# Designing a nanobody against the Clostridia toxin MazF

The target is the transcriptional modulator of MazE/toxin, MazF, from Clostridia.

Target sequence: MVIAEIPYADEGGGKTRPALVLSSYEHNQNRRDLVVAKISGTGVFSPWDVKISKWPEAGLMKPSKVVCDHILVVNKASARKIGHIDPGPLAEVKKKIGLLLSL

Starting nanobody, numbered sequentially: QVQLVETGGGLVQAGGSLRLSCAASGNILSSYTMGWFRQAPGKQRELVAAISSGGTPNYADSVKGRFTISRDNTKGSVYLQMNSLKPEDTAVYYCAAVREDDDNPGVDYWGRGTQVTVSS

The two are predicted to dock like this:
């Protein structure tokens, strides 16, 4: 799964935000939009958060987490790939998305 | 407003070394994680290295063992020592700053970039 920087409506001053692309390769090839989960820096951990263990390969400069219950749709043309999530955190994200969606 | 100015780029033969410098205006280094990104023509921008305000470095796997990031908070500067350079390291290198207490981990300030070209 790919980490991208996206424009985020709640960010003043035009600052982009990293996000994890959740939507499948097949979906992304055939549709104009991506489904993503928000990435946040430090703060209070919720049960829905997954720590990103290898943030340099993720394209991140500091310790960060995937906020698995903060899902949004973004235009693919507005997203820019900056990195990858490591397999361990990815497995935890998949587990929490499944729980969130009652799968 | 913070300005980041990179210097030290240039042309070097494979196996050689370069040292990049980034001068930050103001006294911001104590609040920021500093780092270096690079972007080769036609490729996505990628993180090379980052160093926390406390001096803890982190590296992309592709440069680990070859590159060293450091900071001098007294001078307001950040450095990237690049050893054992390869043609694959050819890129524009950008200095970047991220505020450590911000929930949004996106980059707050970018430098204009400095070209590094590694010839075979």
């Amino acid at each position: 799964m790919v980490i991208a920087e996206i424009p985020y409506a709640d960010e003043g001053g035009g600052k982009t935000r990293p996000a994890l692309v959740l939507s499948s390769y097949e979906h992304n090839q055939n549709r104009r939009d991506l489904v993503v989960a928000k990435i946040s820096g430090t703060g209070v951990f919720s049960p829905w958060d997954v720590k990103i263990s290898k943030w340099p390969e993720a394209g991140l400069m500091k310790p960060s987490k995937v906020v698995c219950d903060h899902i949004l749709v973004v235009n693919k043309a507005s997203a820019r790939k900056i990195g990858h999530i490591d397999p361990g955190p990815l497995a935890e994200v998949k587990k929490k998305i499944g729980l969130l969606l009652s799968l | 407003q913070v300005q980041l100015v990179e210097t030290g780029g240039g042309l070097v033969q494979a196996g050689g070394s370069l040292r990049l410098s980034c001068a930050a205006s103001g006294n911001i280094l104590s609040s920021y994680t500093m780092g270096w990104f690079r972007q080769a023509p036609g490729k996505q921008r990628e993180l090379v290295a980052a160093i926390s305000s406390g001096g803890t470095p982190n590296y992309a796997d592709s440069v680990k063992g070859r590159f060293t990031i450091s900071r001098d908070n007294t001078k307001g500067s950040v450095y990237l020592q690049m050893n054992s350079l390869k043609p694959e390291d050819t890129a524009v290198y950008y200095c970047a700053a991220v505020r450590e207490d911000d929930d949004n981990p996106g980059v707050d300030y970018w430098g204009r970039g400095t070209q590094v070209t590694v010839s075979s």

All structures and outcomes below are computed predictions, plausible but not verified by measurement.

## 1. Positions 102 and 106

Aspartate 102 to serine with glycine 106 to tyrosine, both in CDR3 — predicted call: better than the starting design. Tyr106 gave up glycine's backbone hydrogen bond to target Lys15 and packed against target Glu5, Pro18, Gly59 and Ile82. Ser102 kept a backbone bond to target Lys62 but lost the Lys15 salt bridge, while binder Asp103 gained one with target Lys38. The ring's new packing plausibly outweighed the losses, though neither substitution was tested alone. This became the reference.

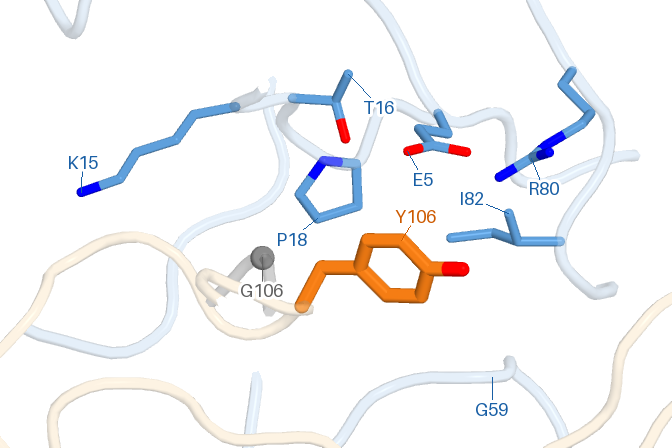
Glycine 106 to tyrosine near target Glu5, Pro18 and Ile82, with the old side chain gray, the new one orange and target residues blue. These views use one predicted model apiece and draw its polar contacts as dashes; a bond that most other predictions lack is treated as absent in the text.

## 2. Positions 105 and 107

The modelled interaction benefited from proline 105 to methionine plus valine 107 to serine. Met105 retained the backbone bond to target Met61 and packing on Ser40, Gly41 and Ser64, exchanging Pro18 for Ile39 and Lys62. Its long, flexible side chain may fit this surface better, since Ser107 only grazed target Met61, where valine had packed. Both were carried into the new reference.

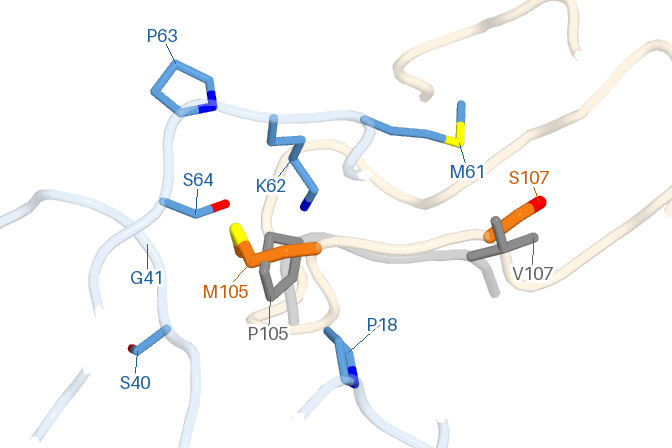
Proline 105 to methionine and valine 107 to serine, with target Ser40, Met61, Lys62 and Ser64.

## 3. Positions 33, 99, 103 and 107

With threonine 33 to glutamate, arginine 99 to leucine, aspartate 103 to glutamate and serine 107 to alanine, predicted association was strongly disfavored relative to the reference. Glu103 kept the charge but lost the salt bridge to target Lys38 and hydrogen bonds to Ser40 and Gly41, suggesting that length matters here. In CDR1, Glu33 no longer packed on target Met61. The reference stayed.

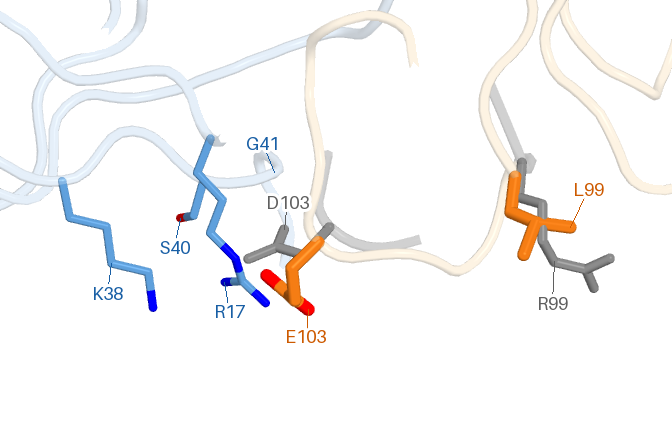
Aspartate 103 to glutamate and arginine 99 to leucine, with target Lys38, Ser40 and Gly41.

## 4. Positions 29 and 50

Leucine 29 to isoleucine with alanine 50 to arginine — predicted call: much worse. Leu29 in CDR1 had no stable target contact, while Ala50 in CDR2 had rested on target Met61. The variant could not be placed reliably, so contacts offered no explanation.

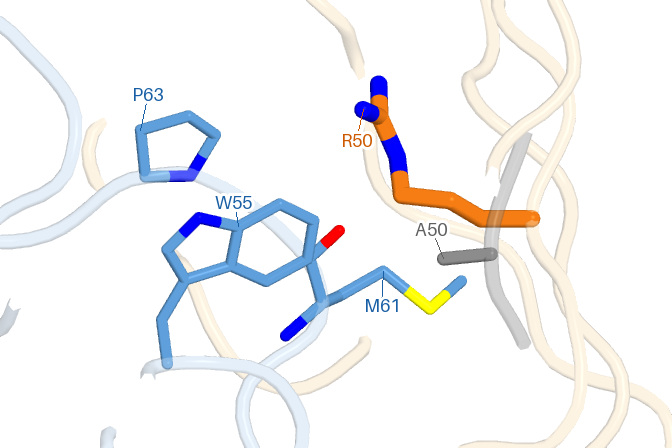
Alanine 50 to arginine near target Trp55, Met61 and Pro63.

## 5. Positions 104 and 105

The computed interaction suffered with asparagine 104 to tyrosine and methionine 105 to serine. Tyr104 added a hydrogen bond to target Glu5 and packing on Pro18. Ser105 hydrogen-bonded to target Ser64 but no longer covered Ile39, Ser40 or Gly41. The new polar contacts apparently did not repay the lost packing.

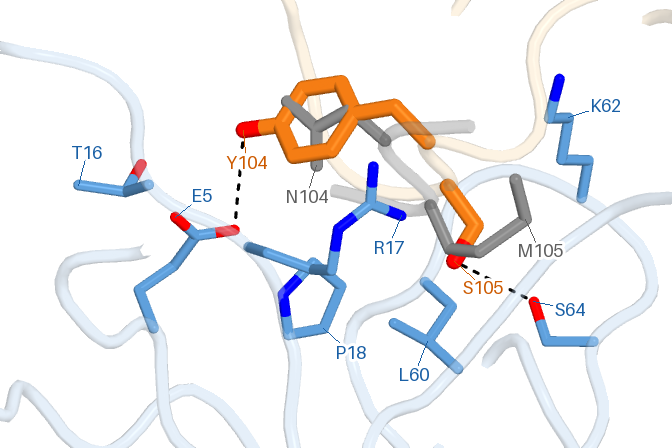
Methionine 105 to serine and asparagine 104 to tyrosine, with target Glu5, Pro18 and Ser64.

## 6. Positions 50 and 98

For the binder carrying alanine 50 to glutamate and valine 98 to histidine, modelled association was heavily disfavored. No dependable pose emerged. Both original residues had packed on target Met61, and CDR3's Val98 also on Lys62, so these larger, polar replacements may have disturbed a snug hydrophobic contact.

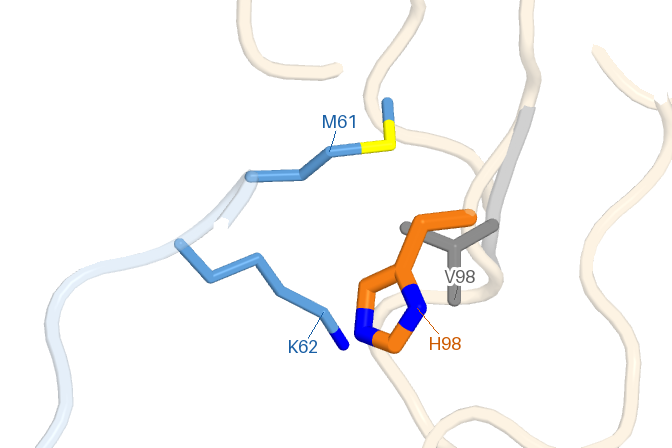
Valine 98 to histidine, laid onto the reference pose beside target Met61 and Lys62.

## 7. Positions 102 and 103

Serine 102 to asparagine with aspartate 103 to serine — predicted call: far worse. Asn102 traded its backbone bond to target Lys62 for packing on Gly41. Ser103 made only a backbone bond to target Arg17. Losing the carboxylate that had engaged target Lys38 was a likely cost.

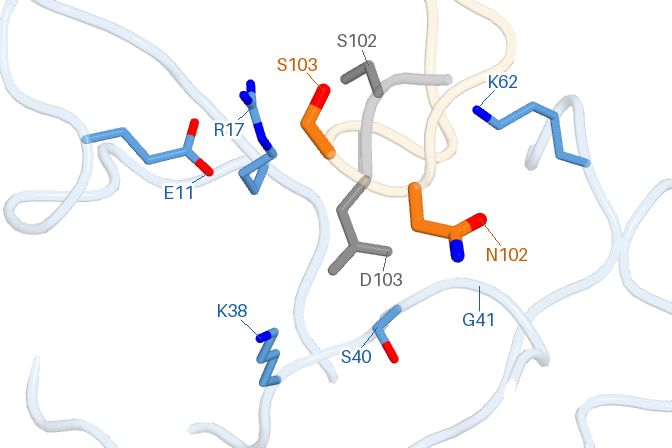
Aspartate 103 to serine and serine 102 to asparagine, with target Arg17, Lys38 and Gly41.

## 8. Positions 97 and 107

The predicted interaction suffered badly with alanine 97 to leucine and serine 107 to glycine. Both CDR3 positions only brushed target Met61, before and after, while binder Met105 shifted from target Ile39 to Pro18 and Leu60. Such modest changes hardly explain the drop, though the loop's shape may have been affected.

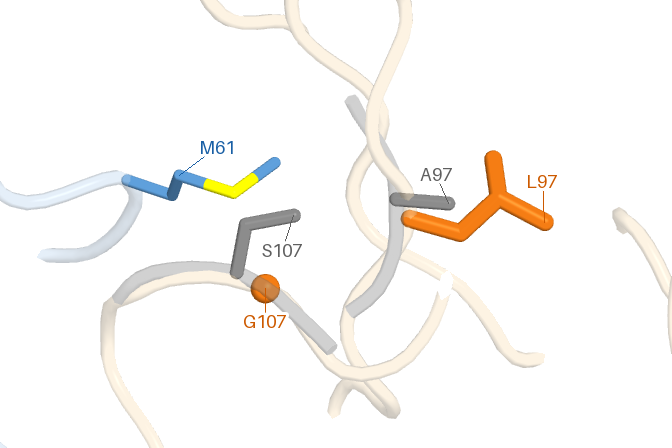
Serine 107 to glycine and alanine 97 to leucine near target Met61.

## 9. Positions 34 and 35

With methionine 34 to phenylalanine and glycine 35 to isoleucine, computed association fell far below the reference, and the binder's placement became uncertain. These CDR1 residues had lain just within reach of target Met61. Added bulk could have crowded it or disturbed the nanobody's own fold.

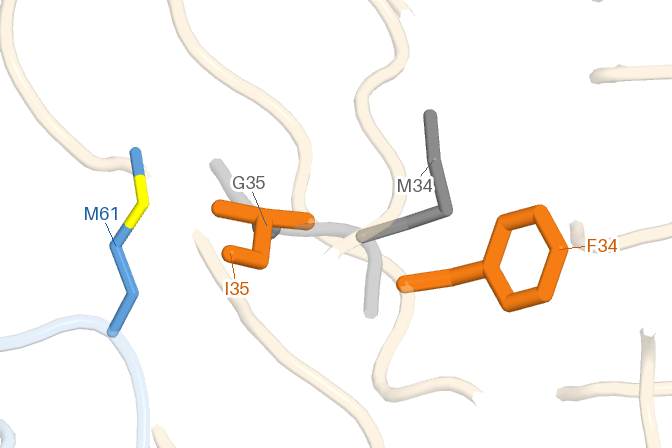
Glycine 35 to isoleucine and methionine 34 to phenylalanine near target Met61.

## 10. Positions 33, 98, 104 and 106

Threonine 33 to aspartate, valine 98 to glycine, asparagine 104 to serine and tyrosine 106 to glycine — predicted call: much worse, with no trustworthy pose. The replaced side chains had packed on target Met61 and Lys62 (Thr33, Val98), Arg17 (Asn104), and Glu5, Pro18 and Ile82 (Tyr106). Probably too much packing went at once.

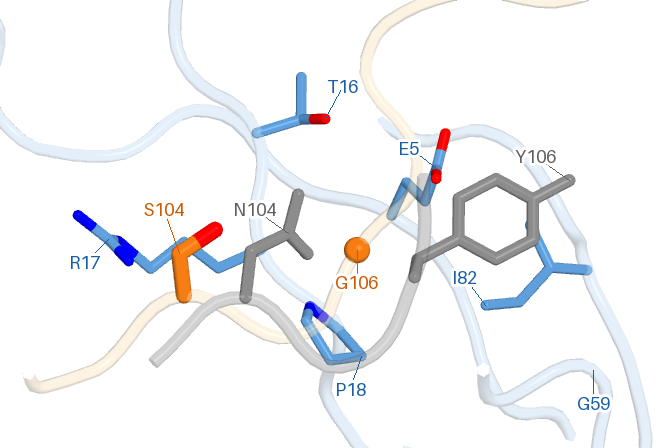
Asparagine 104 to serine and tyrosine 106 to glycine, with target Glu5, Arg17, Pro18 and Ile82.

## 11. Positions 33, 59, 102 and 106

With threonine 33 to arginine and phenylalanine replacing tyrosine 59, serine 102 and tyrosine 106, the modelled interaction suffered greatly. Phe102 and Phe106 kept their predecessors' contacts, Phe59 remained peripheral, and Arg33 added a bond to the backbone of target Met61. Elsewhere, binder Leu47, Ala50 and Asp61 lost packing on target Gly59, Met61 and Glu57, respectively. That loosening may have mattered, but no single culprit stood out.

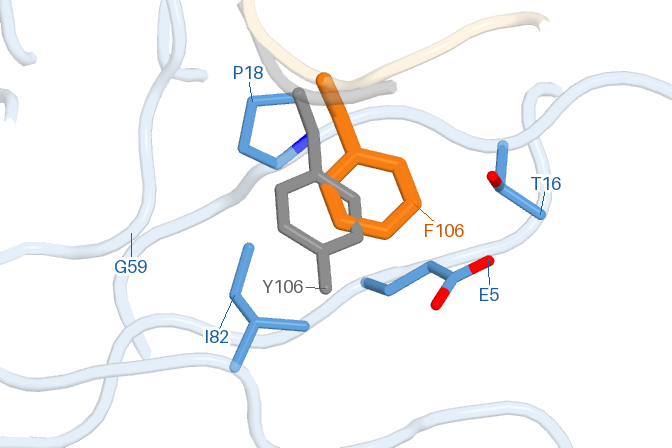
Tyrosine 106 to phenylalanine beside target Glu5, Pro18 and Ile82.

## 12. Positions 56, 98, 103 and 105

For the binder carrying threonine 56 to glycine, valine 98 to glycine, aspartate 103 to threonine and methionine 105 to phenylalanine, predicted association was sharply disfavored. No clear binding mode remained. Thr56 had made no lasting contact, so the likelier causes were removing the side chain on target Met61, removing the charge facing Lys38, or putting a rigid ring near Ile39.

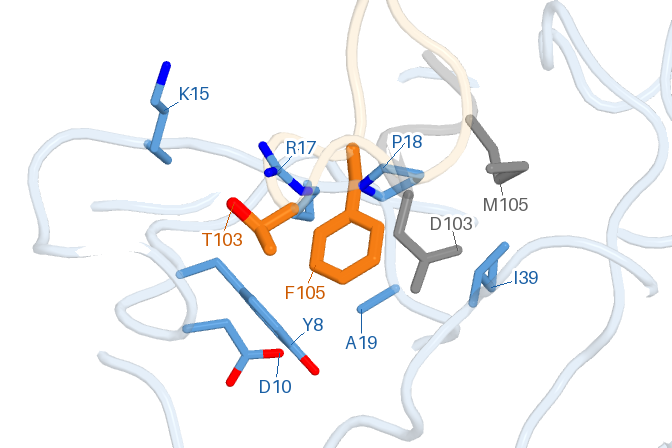
Methionine 105 to phenylalanine and aspartate 103 to threonine, laid onto the reference pose with target Arg17, Pro18 and Ile39.

## 13. Positions 96, 99, 102 and 103

Alanine 96 to serine, arginine 99 to alanine, serine 102 to methionine and aspartate 103 to glutamine — predicted call: far worse. Ser96 and Ala99 preserved their contacts, while Met102 moved from target Lys62 to Gly41. Neutral Gln103 merely packed on target Arg17, again pointing to the value of aspartate's polar contacts.

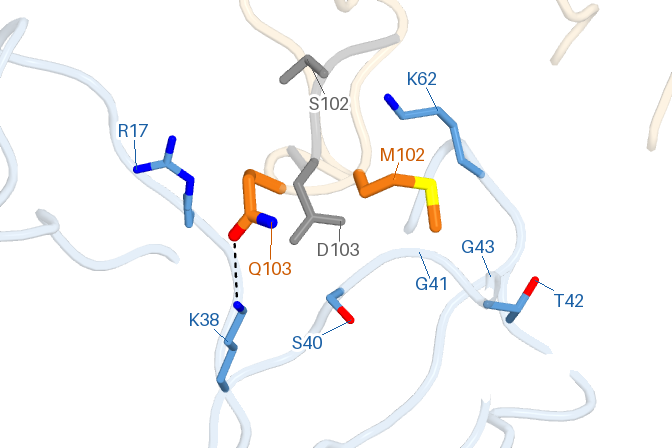
Aspartate 103 to glutamine and serine 102 to methionine, with target Arg17, Lys38 and Gly41.

## 14. Positions 58 and 106

The computed interaction suffered severely with asparagine 58 to proline and tyrosine 106 to serine. Pro58 in CDR2 kept target Trp55 and added Pro56. Ser106 hydrogen-bonded to target Glu5 and still packed on Pro18, but no longer on Ile82, and binder Thr33 lost its packing on target Met61 and Lys62. A small polar group seemed a poor stand-in for the ring, although proline may also have strained CDR2.

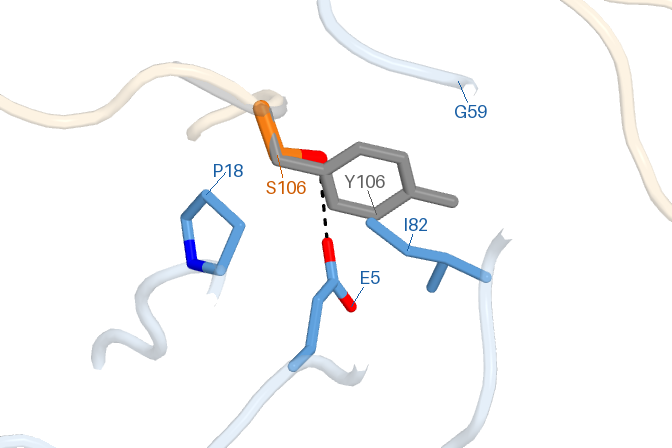
Tyrosine 106 to serine with target Glu5, Pro18 and Ile82.

## 15. Positions 58, 97, 105 and 107

With asparagine 58 to glutamate, alanine 97 to tyrosine, methionine 105 to leucine and serine 107 to asparagine, modelled association was strongly disfavored. Asn58 had packed on target Trp55, and Met105 along target Ile39 to Gly41. Branched leucine or bulky Tyr97 may have fitted poorly, but without a reliable pose the cause stayed unclear.

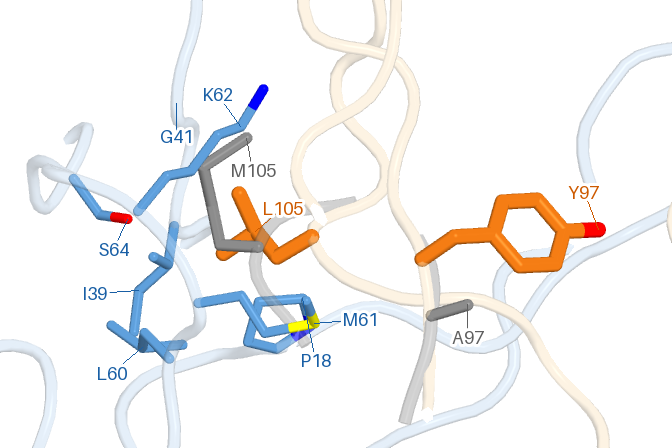
Methionine 105 to leucine and alanine 97 to tyrosine, with target Ile39, Met61 and Lys62.

## 16. Positions 97 and 106

Alanine 97 to tryptophan with tyrosine 106 to valine — predicted call: much worse, with no convincing placement. Valine may have been too short to span target Glu5, Pro18 and Ile82, and tryptophan too large for the base of CDR3.

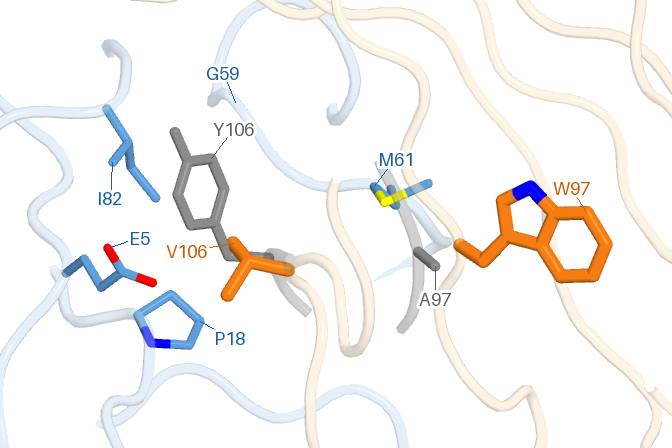
Tyrosine 106 to valine and alanine 97 to tryptophan, with target Pro18, Met61 and Ile82.

## 17. Positions 28, 29, 31 and 50

With isoleucine 28 to aspartate, leucine 29 to isoleucine, serine 31 to leucine and alanine 50 to arginine, the predicted interaction benefited. Arg50 kept the packing on target Met61, hydrogen-bonded to its backbone and reached Trp55, whose aromatic ring suits a flat guanidinium group. Binder Thr33 lost contact with target Lys62.

The substituted CDR1 residues made no stable target contacts. Yet Ile29 and Arg50 had fared badly in variant 4, so Asp28, Leu31 or both evidently mattered, in a way the contacts did not explain. All four substitutions entered the new reference.

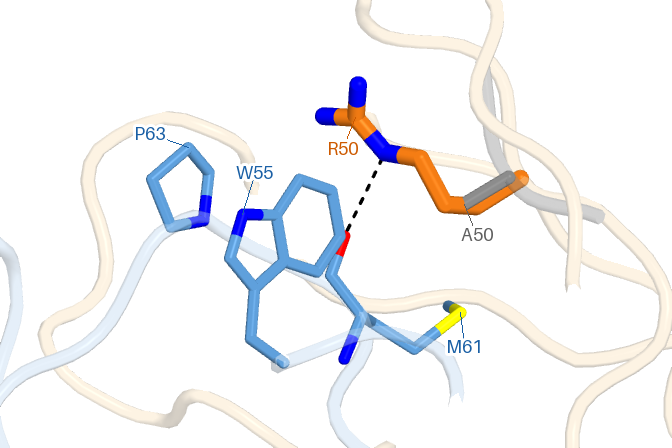
Alanine 50 to arginine with target Trp55, Met61 and Pro63.

## 18. Positions 35, 98, 102 and 105

For the binder carrying glycine 35 to aspartate, valine 98 to phenylalanine, serine 102 to arginine and methionine 105 to serine, computed association was heavily disfavored, and the pose was unresolved. Charge and bulk beside target Met61, a positive side chain near Lys62, and lost methionine packing were all possible causes.

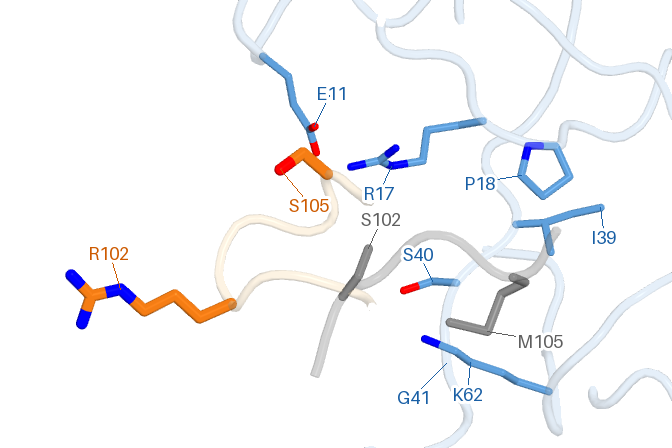
Methionine 105 to serine and serine 102 to arginine, laid onto the reference pose with target Ile39, Gly41 and Lys62.

## 19. Positions 35 and 59

Glycine 35 to leucine with tyrosine 59 to arginine — predicted call: far worse, with no credible pose. Tyr59 in CDR2 had only skimmed target Pro56 and Glu57. Every variant replacing Gly35 lost its pose, hinting at little room beside target Met61, though that position was never changed alone.

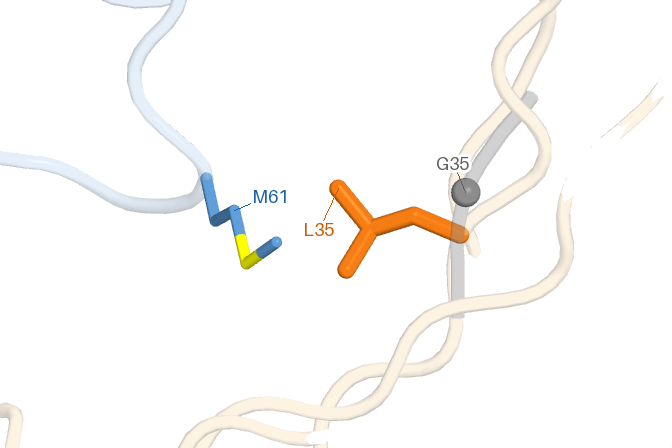
Glycine 35 to leucine near target Met61.

## What this target wants from a binder

The best design was variant 17, which included the substitutions of variants 1 and 2. It was predicted to bind far better than the start, with a confidently modelled interface.

Final sequence: QVQLVETGGGLVQAGGSLRLSCAASGNDISLYTMGWFRQAPGKQRELVARISSGGTPNYADSVKGRFTISRDNTKGSVYLQMNSLKPEDTAVYYCAAVREDSDNMYSDYWGRGTQVTVSS

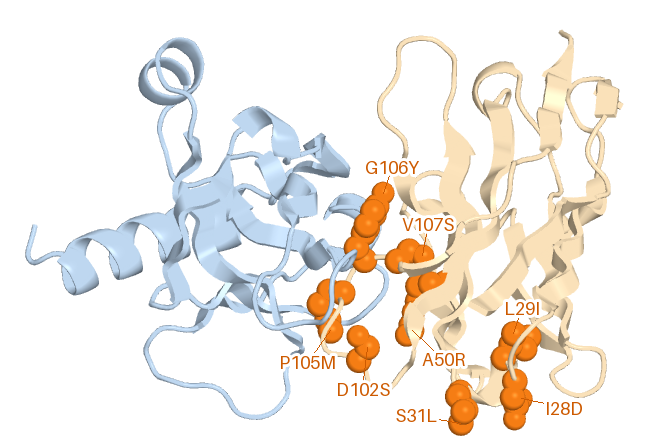
The final complex, with the target pale blue, the binder pale orange and side chains that differ from the start as orange spheres.

The predictions favored close packing around target Met61 by binder Thr33, Phe37 and Val98, with Gly35 and Ala97 left small. Binder Arg50 extended this patch to target Trp55, but was favored only alongside Asp28 and Leu31. Binder Asn58, Leu47 and Gln44 added contacts with target Trp55, Pro56 and Lys81, respectively.

In CDR3, the predictions favored a short acid at 103 for target Lys38, Ser40 and Gly41, a flexible methionine at 105 along Ile39 to Gly41, and tyrosine at 106 across Glu5, Pro18 and Ile82. The loop held target Lys62 largely through backbone hydrogen bonds.

They disfavored variants that enlarged binder positions 35 or 97, replaced Val98, lengthened or neutralized Asp103, or shrank Met105 or Tyr106. Because substitutions always came in groups, these preferences are inferences from recurring patterns.